Point mutations in a minibinder directed against glutathione S-transferase

The starting design was a 93-residue minibinder that could not be placed reliably on its target, a glutathione S-transferase from Hymenoptera. All structures and binding effects described here were computed, not measured.

Target sequence: MPIDFYYFPVSPPCRMILLLGKAIGVHFNLKTINPLRGDTMKPEFLKINPQHTIPTIDDNGLILWESRVIMQYLVEKYAKNDALYPKDPKKRGIVDQRLYFDVDRLYDNTAKCFFPVFTGKTSTINENALRALEKSCEILNTFLDGIDYVAGENLTIADFSISTTICLLESFDFDIGRYDNVAAWYSRCKAVMEKFGFEEIHAPGKMISEAYHANLAKST

Starting binder sequence: GKQELLVKLKQLQIPADFFKIVTSREYEALEIQSRAIIKKIKDSGDNSGNSKKIIKLLKKLIKELQKGKKKFEKDASKQIKLIEKAIAVVENM

Modelled complex:
Amino acid sequence: MPIDFYYFPVSPPCRMILLLGKAIGVHFNLKTINPLRGDTMKPEFLKINPQHTIPTIDDNGLILWESRVIMQYLVEKYAKNDALYPKDPKKRGIVDQRLYFDVDRLYDNTAKCFFPVFTGKTSTINENALRALEKSCEILNTFLDGIDYVAGENLTIADFSISTTICLLESFDFDIGRYDNVAAWYSRCKAVMEKFGFEEIHAPGKMISEAYHANLAKST
Amino acid sequence: GKQELLVKLKQLQIPADFFKIVTSREYEALEIQSRAIIKKIKDSGDNSGNSKKIIKLLKKLIKELQKGKKKFEKDASKQIKLIEKAIAVVENM
């Protein structure tokens, strides 16, 4: 039975779910929600998710939102094995730690730094947020010293989460090349995930870049 | 089917929405920059014939930008409306 997936193809949290679905063979019944048209605030969607956020799934009556929680659920229920979200407590602890790092540090500081320009609230970048973002990238670079993936030697949902955040940083022209381990890991993720449609799934991110640069051009 | 076609039409709608927003912002940016140059000339106290001519030309540019933005937004809204009508046809199938 297909899972109803309320999504917006431009949204990075939605794109990581699309990518994971391809990786584990989950078929989605796509339900497009367009925030530019106020779709998240319509009564029919508010009845599904009162926080009015996407991604949101409905798996035969189980309604979940929060992209990283959705990824944990989908692997637990539908993946053929536990490779992407290991059951071993030591390995799972590191995966979960990296997921919280993405939510609380890397993605959060990306948003604080660039979303005010992207959305048109300001034309200049918050320098304190930029410094916090740079520190988060230094920490990510340290995590990757001597290992192939963000949580260890093997690909996990943490790589799906964090590589999507790096893809968002690229939409804002942030130079990840300054962080050697991050750059090498990101190239590795792109290569490994191409069979899941990495390029196609992330292509709509160009619209984020276009909207950002349209507002940033005023600040030079 | 119906559901797949609806997804494709809504996916087409997304870049059309972004195109309208981004292009409108570009018109606004040029107008803002033009007004800033006029302000700098006035604040400098330069009342030369050349400065007055530059201000006059920039005021003409601002009027042309406003006209261009209005026509663009009208045309973009018509294009978006056609996509909306196509979606409505599919929804009523």

Each round introduced a mutation into the best binder so far, termed the reference, and compared the variant with it.

Round 1. Against the starting design, Pro15→Gln likely won on predicted binding. The binder now adopted a defined pose, with Gln15 of its first helix resting against the target's Met207. Proline lacks a backbone amide hydrogen and tends to disturb helices, so the gain may have come from a more regular helix, from the new contact, or from both. This variant became the reference.

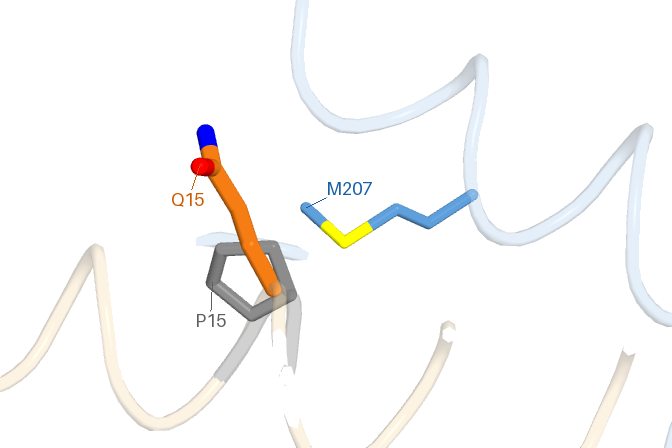
Pro15→Gln beside the target's Met207, with the old side chain in gray, the new one in orange and the target in blue. Dashes in these pictures mark polar contacts in a single prediction; some don't hold up in repeat predictions, and the text doesn't count them.

Round 2. The modeled complex suggested that Glu84→Asp tightened binding relative to the reference. Both side chains reached from the binder's second helix to form a salt bridge with the target's Arg37, so the contacts alone did not explain the gain. The shorter aspartate may have given up less conformational freedom in making the same pairing. The mutation was carried forward.

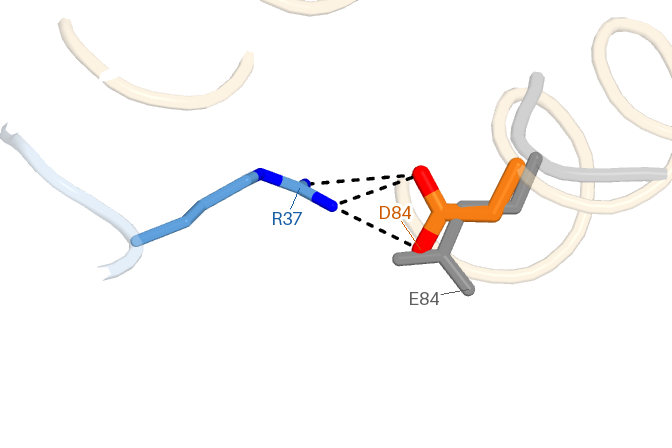
Glu84→Asp, shown with Arg37 of the target.

Round 3. According to the prediction, the Asp84→Gln variant bound worse than the reference. The neutral amide lost the salt bridge and only grazed the target's Arg37, although the binder's Asp17 gained packing against that arginine. Taken with the previous round, this suggested that position 84 benefited from a negative charge, preferably on a short side chain. Asp84 was retained.

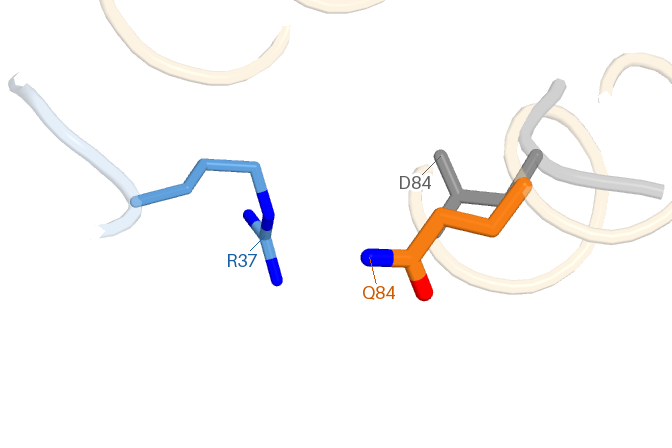
Asp84→Gln, with the target's Arg37 alongside.

Round 4. Asp17→Thr likely lost to the reference on predicted binding, and by a wide margin. Asp17, in the first helix, had formed a hydrogen bond with the target's Asn34 and a salt bridge with its Arg37, whereas the variant could not be positioned with confidence. Threonine can form hydrogen bonds but carries no charge, so the carboxylate probably served as an anchor. The mutation was discarded.

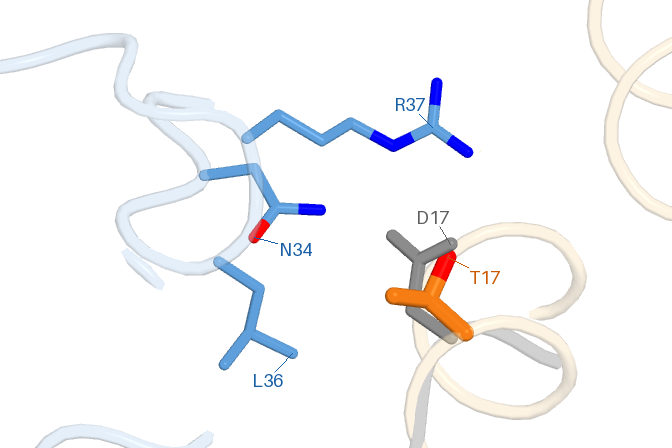
Asp17→Thr laid onto the earlier design's pose, with target residues Asn34, Leu36 and Arg37.

Round 5. Modeling suggested that Phe18→Trp loosened binding compared with the reference. From the first helix, Phe18 had nestled among the target's Phe8, Val10, Leu36, Met207 and Ala211. Tryptophan lost Val10 but reached the target's Phe118 and hydrogen-bonded to the backbone of Met207, while the binder's Glu26 settled against target Ala214. Despite these additions, the larger indole apparently fitted the hydrophobic pocket less well, and Phe18 stayed.

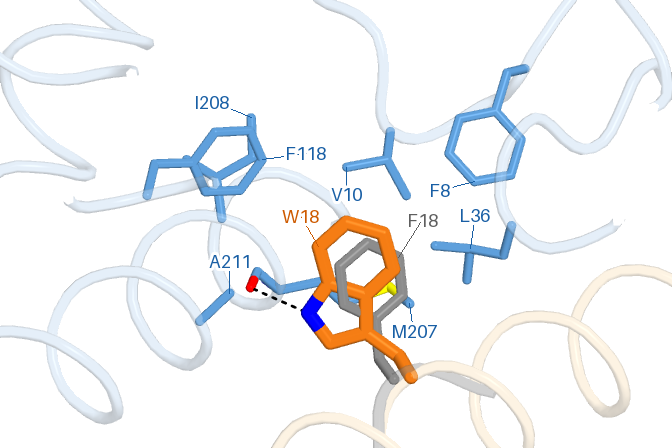
Phe18→Trp among target residues Phe8, Val10, Leu36, Phe118, Met207, Ile208 and Ala211.

Round 6. The Lys10→Asn variant was predicted to bind about as well as the reference. Either residue at this first-helix position lay against the target's Thr32, and in the variant the binder's Arg25 gained a hydrogen bond to target Asn215. The contact with threonine seemed to require neither the charge nor the full length of lysine. The reference was unchanged.

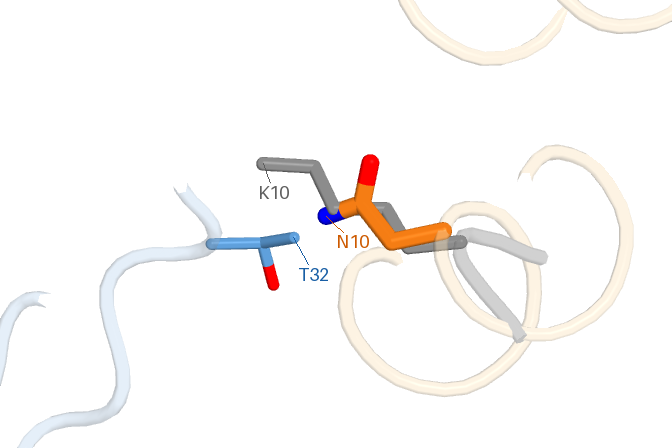
Lys10→Asn next to Thr32 of the target.

Round 7. Against the reference, Val22→His likely lost heavily on computed binding. Val22, in the first helix, had sat against the target's Glu210 and Ala211, and with histidine no dependable pose emerged. A plausible reading was that this close approach to a target helix left room for a compact nonpolar group but not for a larger, polar ring. Val22 was kept.

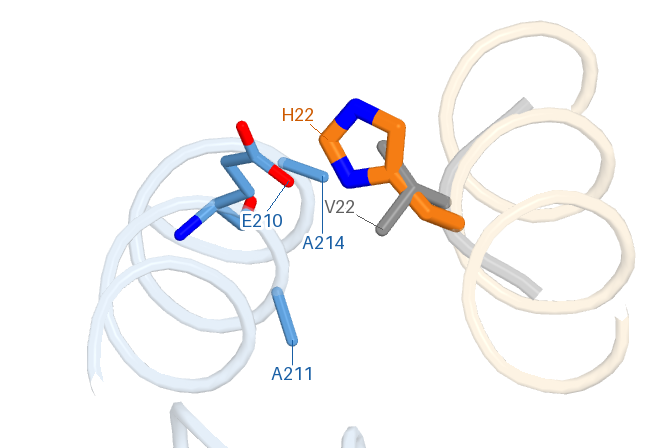
Val22→His, shown with target residues Glu210, Ala211 and Ala214.

Round 8. The modeled complex suggested that Gln3→Glu left binding essentially level with the reference. Gln3, near the start of the first helix, had only brushed the target's Asn29, and glutamate made no persistent contact. With so little engagement at this stage, there was presumably little to lose. The mutation was not adopted.

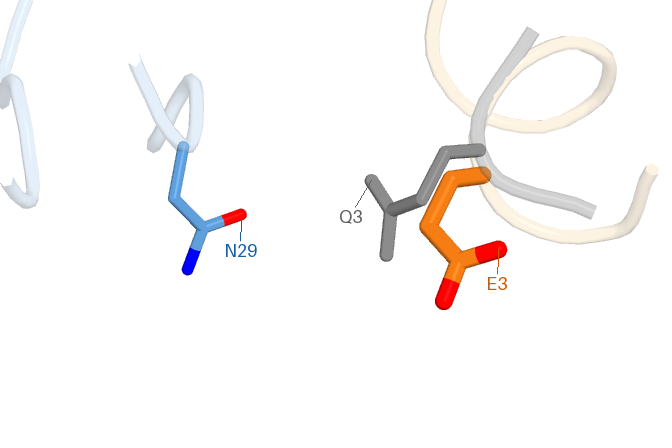
Gln3→Glu, shown with the target's Asn29.

Round 9. According to the prediction, the Ile14→Trp variant bound less well than the reference. Ile14, in the first helix, had packed against the target's Phe8, Pro9 and Met207. Tryptophan kept Phe8 and Pro9 but exchanged Met207 for the target's Val10 and Pro204. The binder's Gln15 also lost Met207, and its Arg25 lost a hydrogen bond to the backbone of target Ala211. The bulky ring may therefore have displaced the helix. Ile14 remained.

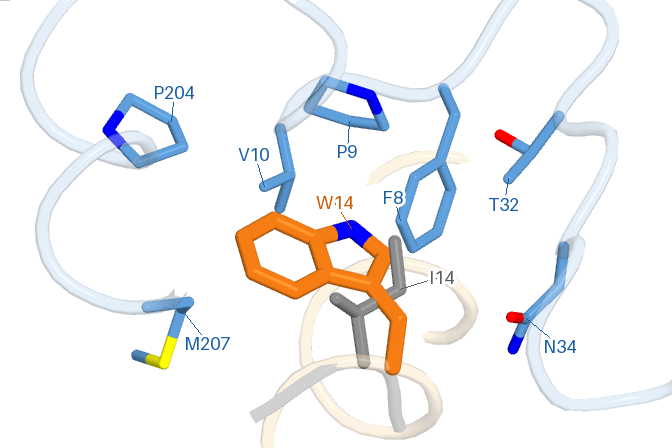
Ile14→Trp with target residues Phe8, Pro9, Val10, Thr32, Asn34, Pro204 and Met207.

Round 10. Arg25→Ala likely won on predicted binding, with a large lead over the reference. From the first helix, arginine had hydrogen-bonded to the target backbone at Phe118, Thr119 and Ala211 and leaned on the target's Ala214 and Asn215. Alanine retained only Ala214, and the binder's Phe18 lost its contact with Ala211. However, binder Glu28 gained packing and a salt bridge with target Lys218, and binder Ala29 met target Ala217. Removing the long side chain probably let the binder and target helices draw together, outweighing the lost hydrogen bonds. The variant became the reference.

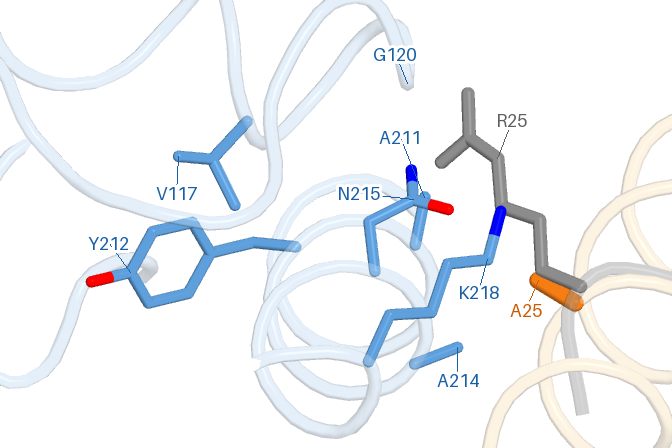
Arg25→Ala with target residues Val117, Gly120, Ala211, Tyr212, Ala214, Asn215 and Lys218.

Round 11. Modeling suggested that Asp17→Gln greatly loosened binding relative to the reference. Aspartate had still engaged the target's Asn34 by a hydrogen bond and its Arg37 by a salt bridge, and replacing it again left the pose uncertain. That both threonine and the more helix-friendly glutamine fared so poorly pointed to a need for the charge, and perhaps the exact reach, of aspartate. Asp17 was retained.

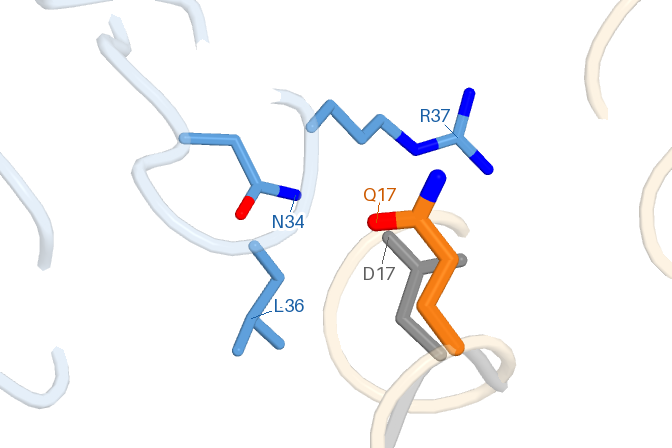
Asp17→Gln superimposed on the earlier design's pose, with the target's Asn34, Leu36 and Arg37.

Round 12. In the prediction, the Val7→Leu variant bound much as the reference did. Valine, in the first helix, had made only glancing contact with the target's Tyr7 and Leu30, while the longer leucine packed against Leu30. Closer contact with this target strand apparently added little, and Val7 stayed.

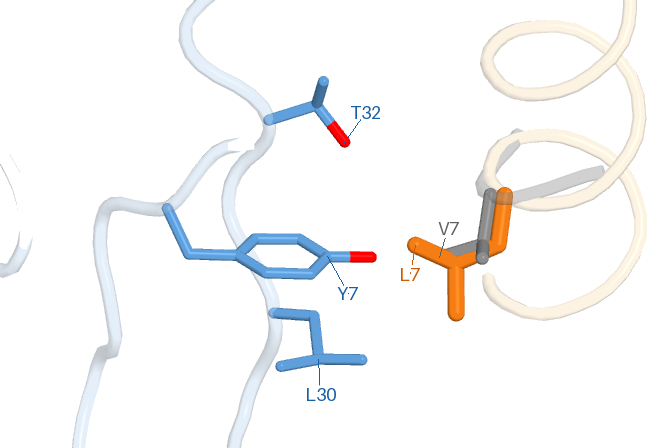
Val7→Leu near target residues Tyr7, Leu30 and Thr32.

Round 13. Against the reference, Gln11→Tyr likely came out ahead on predicted binding. Gln11, in the first helix, had lacked any lasting contact, whereas tyrosine lay against the target's Pro9, Pro204 and Met207. The binder's Val7 also came to rest on target Leu30. Aromatic rings associate well with proline and methionine, so covering this nonpolar patch plausibly accounted for the gain. The mutation was carried forward.

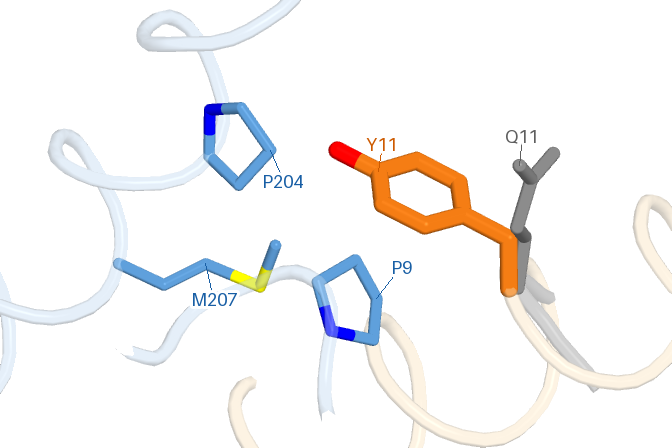
Gln11→Tyr with the target's Pro9, Pro204 and Met207.

Round 14. The modeled complex suggested that Ile32→Trp weakened binding versus the reference. Isoleucine, farther along the first helix, had rested on the target's Lys218, and tryptophan extended that contact to Ser219. However, binder Gln33 lost its hydrogen bonds to the target backbone at Ala217 and Ser219, and binder Ala36 parted from target Thr220. The indole may have pushed the end of the target chain away. The mutation was discarded.

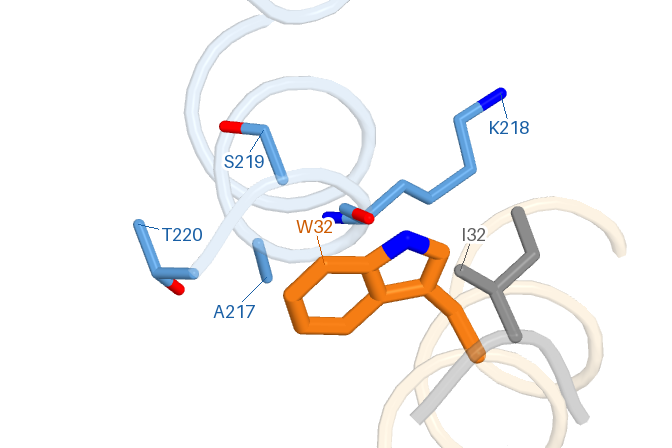
Ile32→Trp beside target residues Ala217, Lys218, Ser219 and Thr220.

Round 15. The Ile32→Thr variant was predicted to bind worse than the reference. Where isoleucine had packed against the target's Lys218, threonine merely skimmed that residue and nearby Thr220. Although similarly branched, threonine is smaller and more polar, and probably covered the aliphatic part of the lysine less effectively. Ile32 was kept.

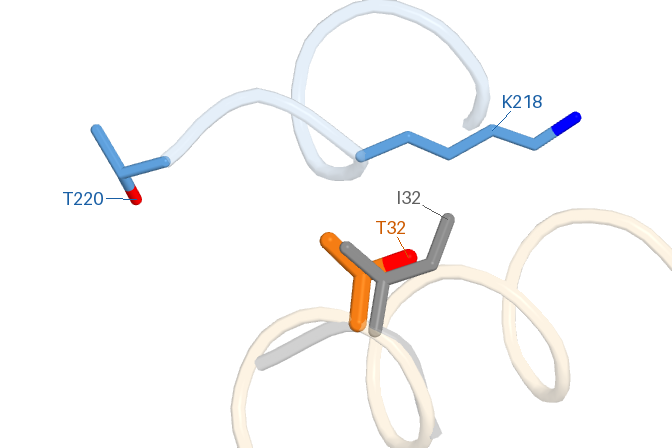
Ile32→Thr with Lys218 and Thr220 of the target.

Round 16. Against the reference, Glu26→Asp likely lost on computed binding. Both residues made only marginal contact with the target's Ala214, so the interface offered no explanation. Position 26 lay within the first helix, and the lower helix propensity of aspartate was one possible cause. Glu26 remained.

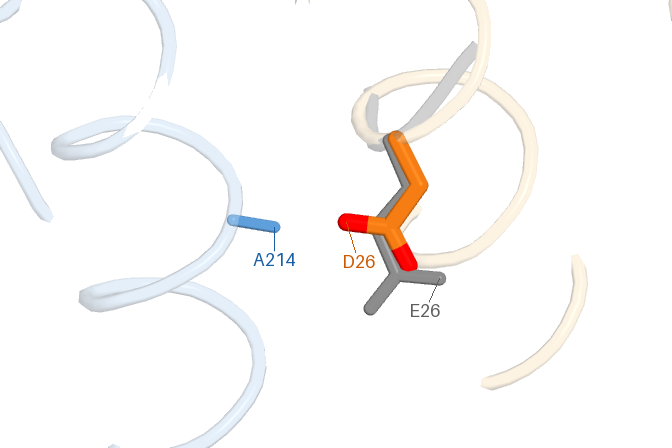
Glu26→Asp near the target's Ala214.

Round 17. Modeling suggested that Glu26→Thr made no appreciable difference to binding versus the reference. Threonine, like glutamate, scarcely reached the target's Ala214, so a negative charge seemed unnecessary here. Because threonine is also a modest helix former, helix propensity alone was a doubtful explanation for the aspartate result. The reference was unchanged.

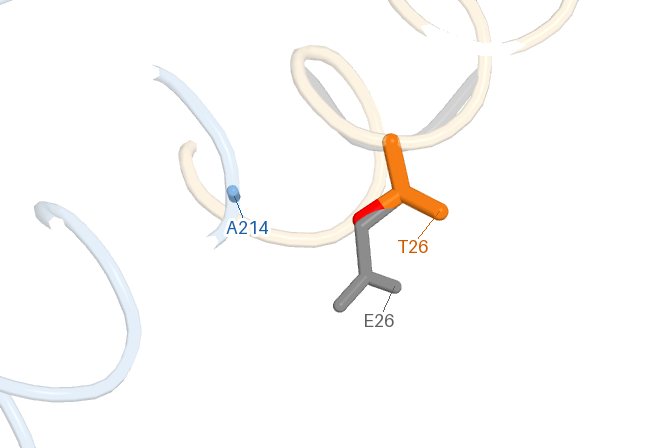
Glu26→Thr, shown with Ala214 of the target.

The best design overall was the reference established in round 13, carrying Gln11→Tyr + Pro15→Gln + Arg25→Ala + Glu84→Asp. It was predicted to bind far better than the starting design, and its interface was modeled with confidence.

Final binder sequence: GKQELLVKLKYLQIQADFFKIVTSAEYEALEIQSRAIIKKIKDSGDNSGNSKKIIKLLKKLIKELQKGKKKFEKDASKQIKLIDKAIAVVENM

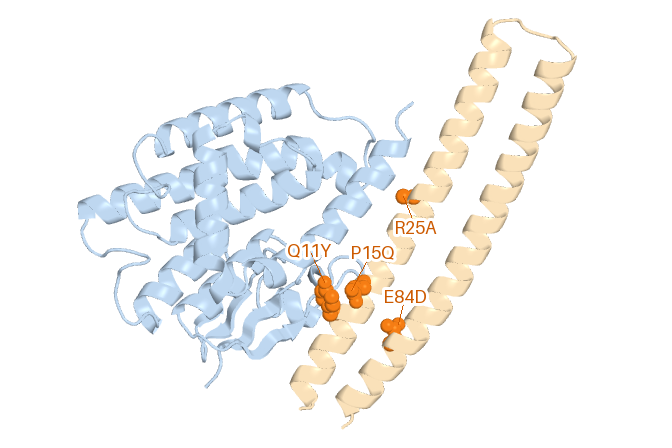
The whole final complex, with the target in pale blue, the binder in pale orange and side chains that differ from the start as orange spheres.

For this target, the predictions favored a long binder helix combining an acidic anchor with closely fitted hydrophobic side chains. The anchor was Asp17, paired with the target's Asn34 and Arg37 and supported by Asp84 from the second helix. The binder's Tyr11, Ile14 and Phe18 covered the nonpolar surface around the target's Phe8, Pro9, Leu36, Pro204 and Met207, with glutamine preferred to proline at position 15. Along the target's C-terminal helix, the favored binder residues were a compact valine at 22, a small alanine at 25 and a medium-sized, nonpolar isoleucine at 32. In that arrangement, binder Glu28 paired with target Lys218 and binder Gln33 hydrogen-bonded to the target backbone.

The predictions disfavored neutral replacements at binder positions 17 and 84, tryptophan at 14, 18 or 32, histidine at 22, arginine at 25, aspartate at 26 and threonine at 32. Positions 3, 7 and 10 tolerated the mutations tried. Added bulk improved predicted binding at position 11, where it reached available nonpolar surface, and reduced it where a hydrophobic side chain was already well seated.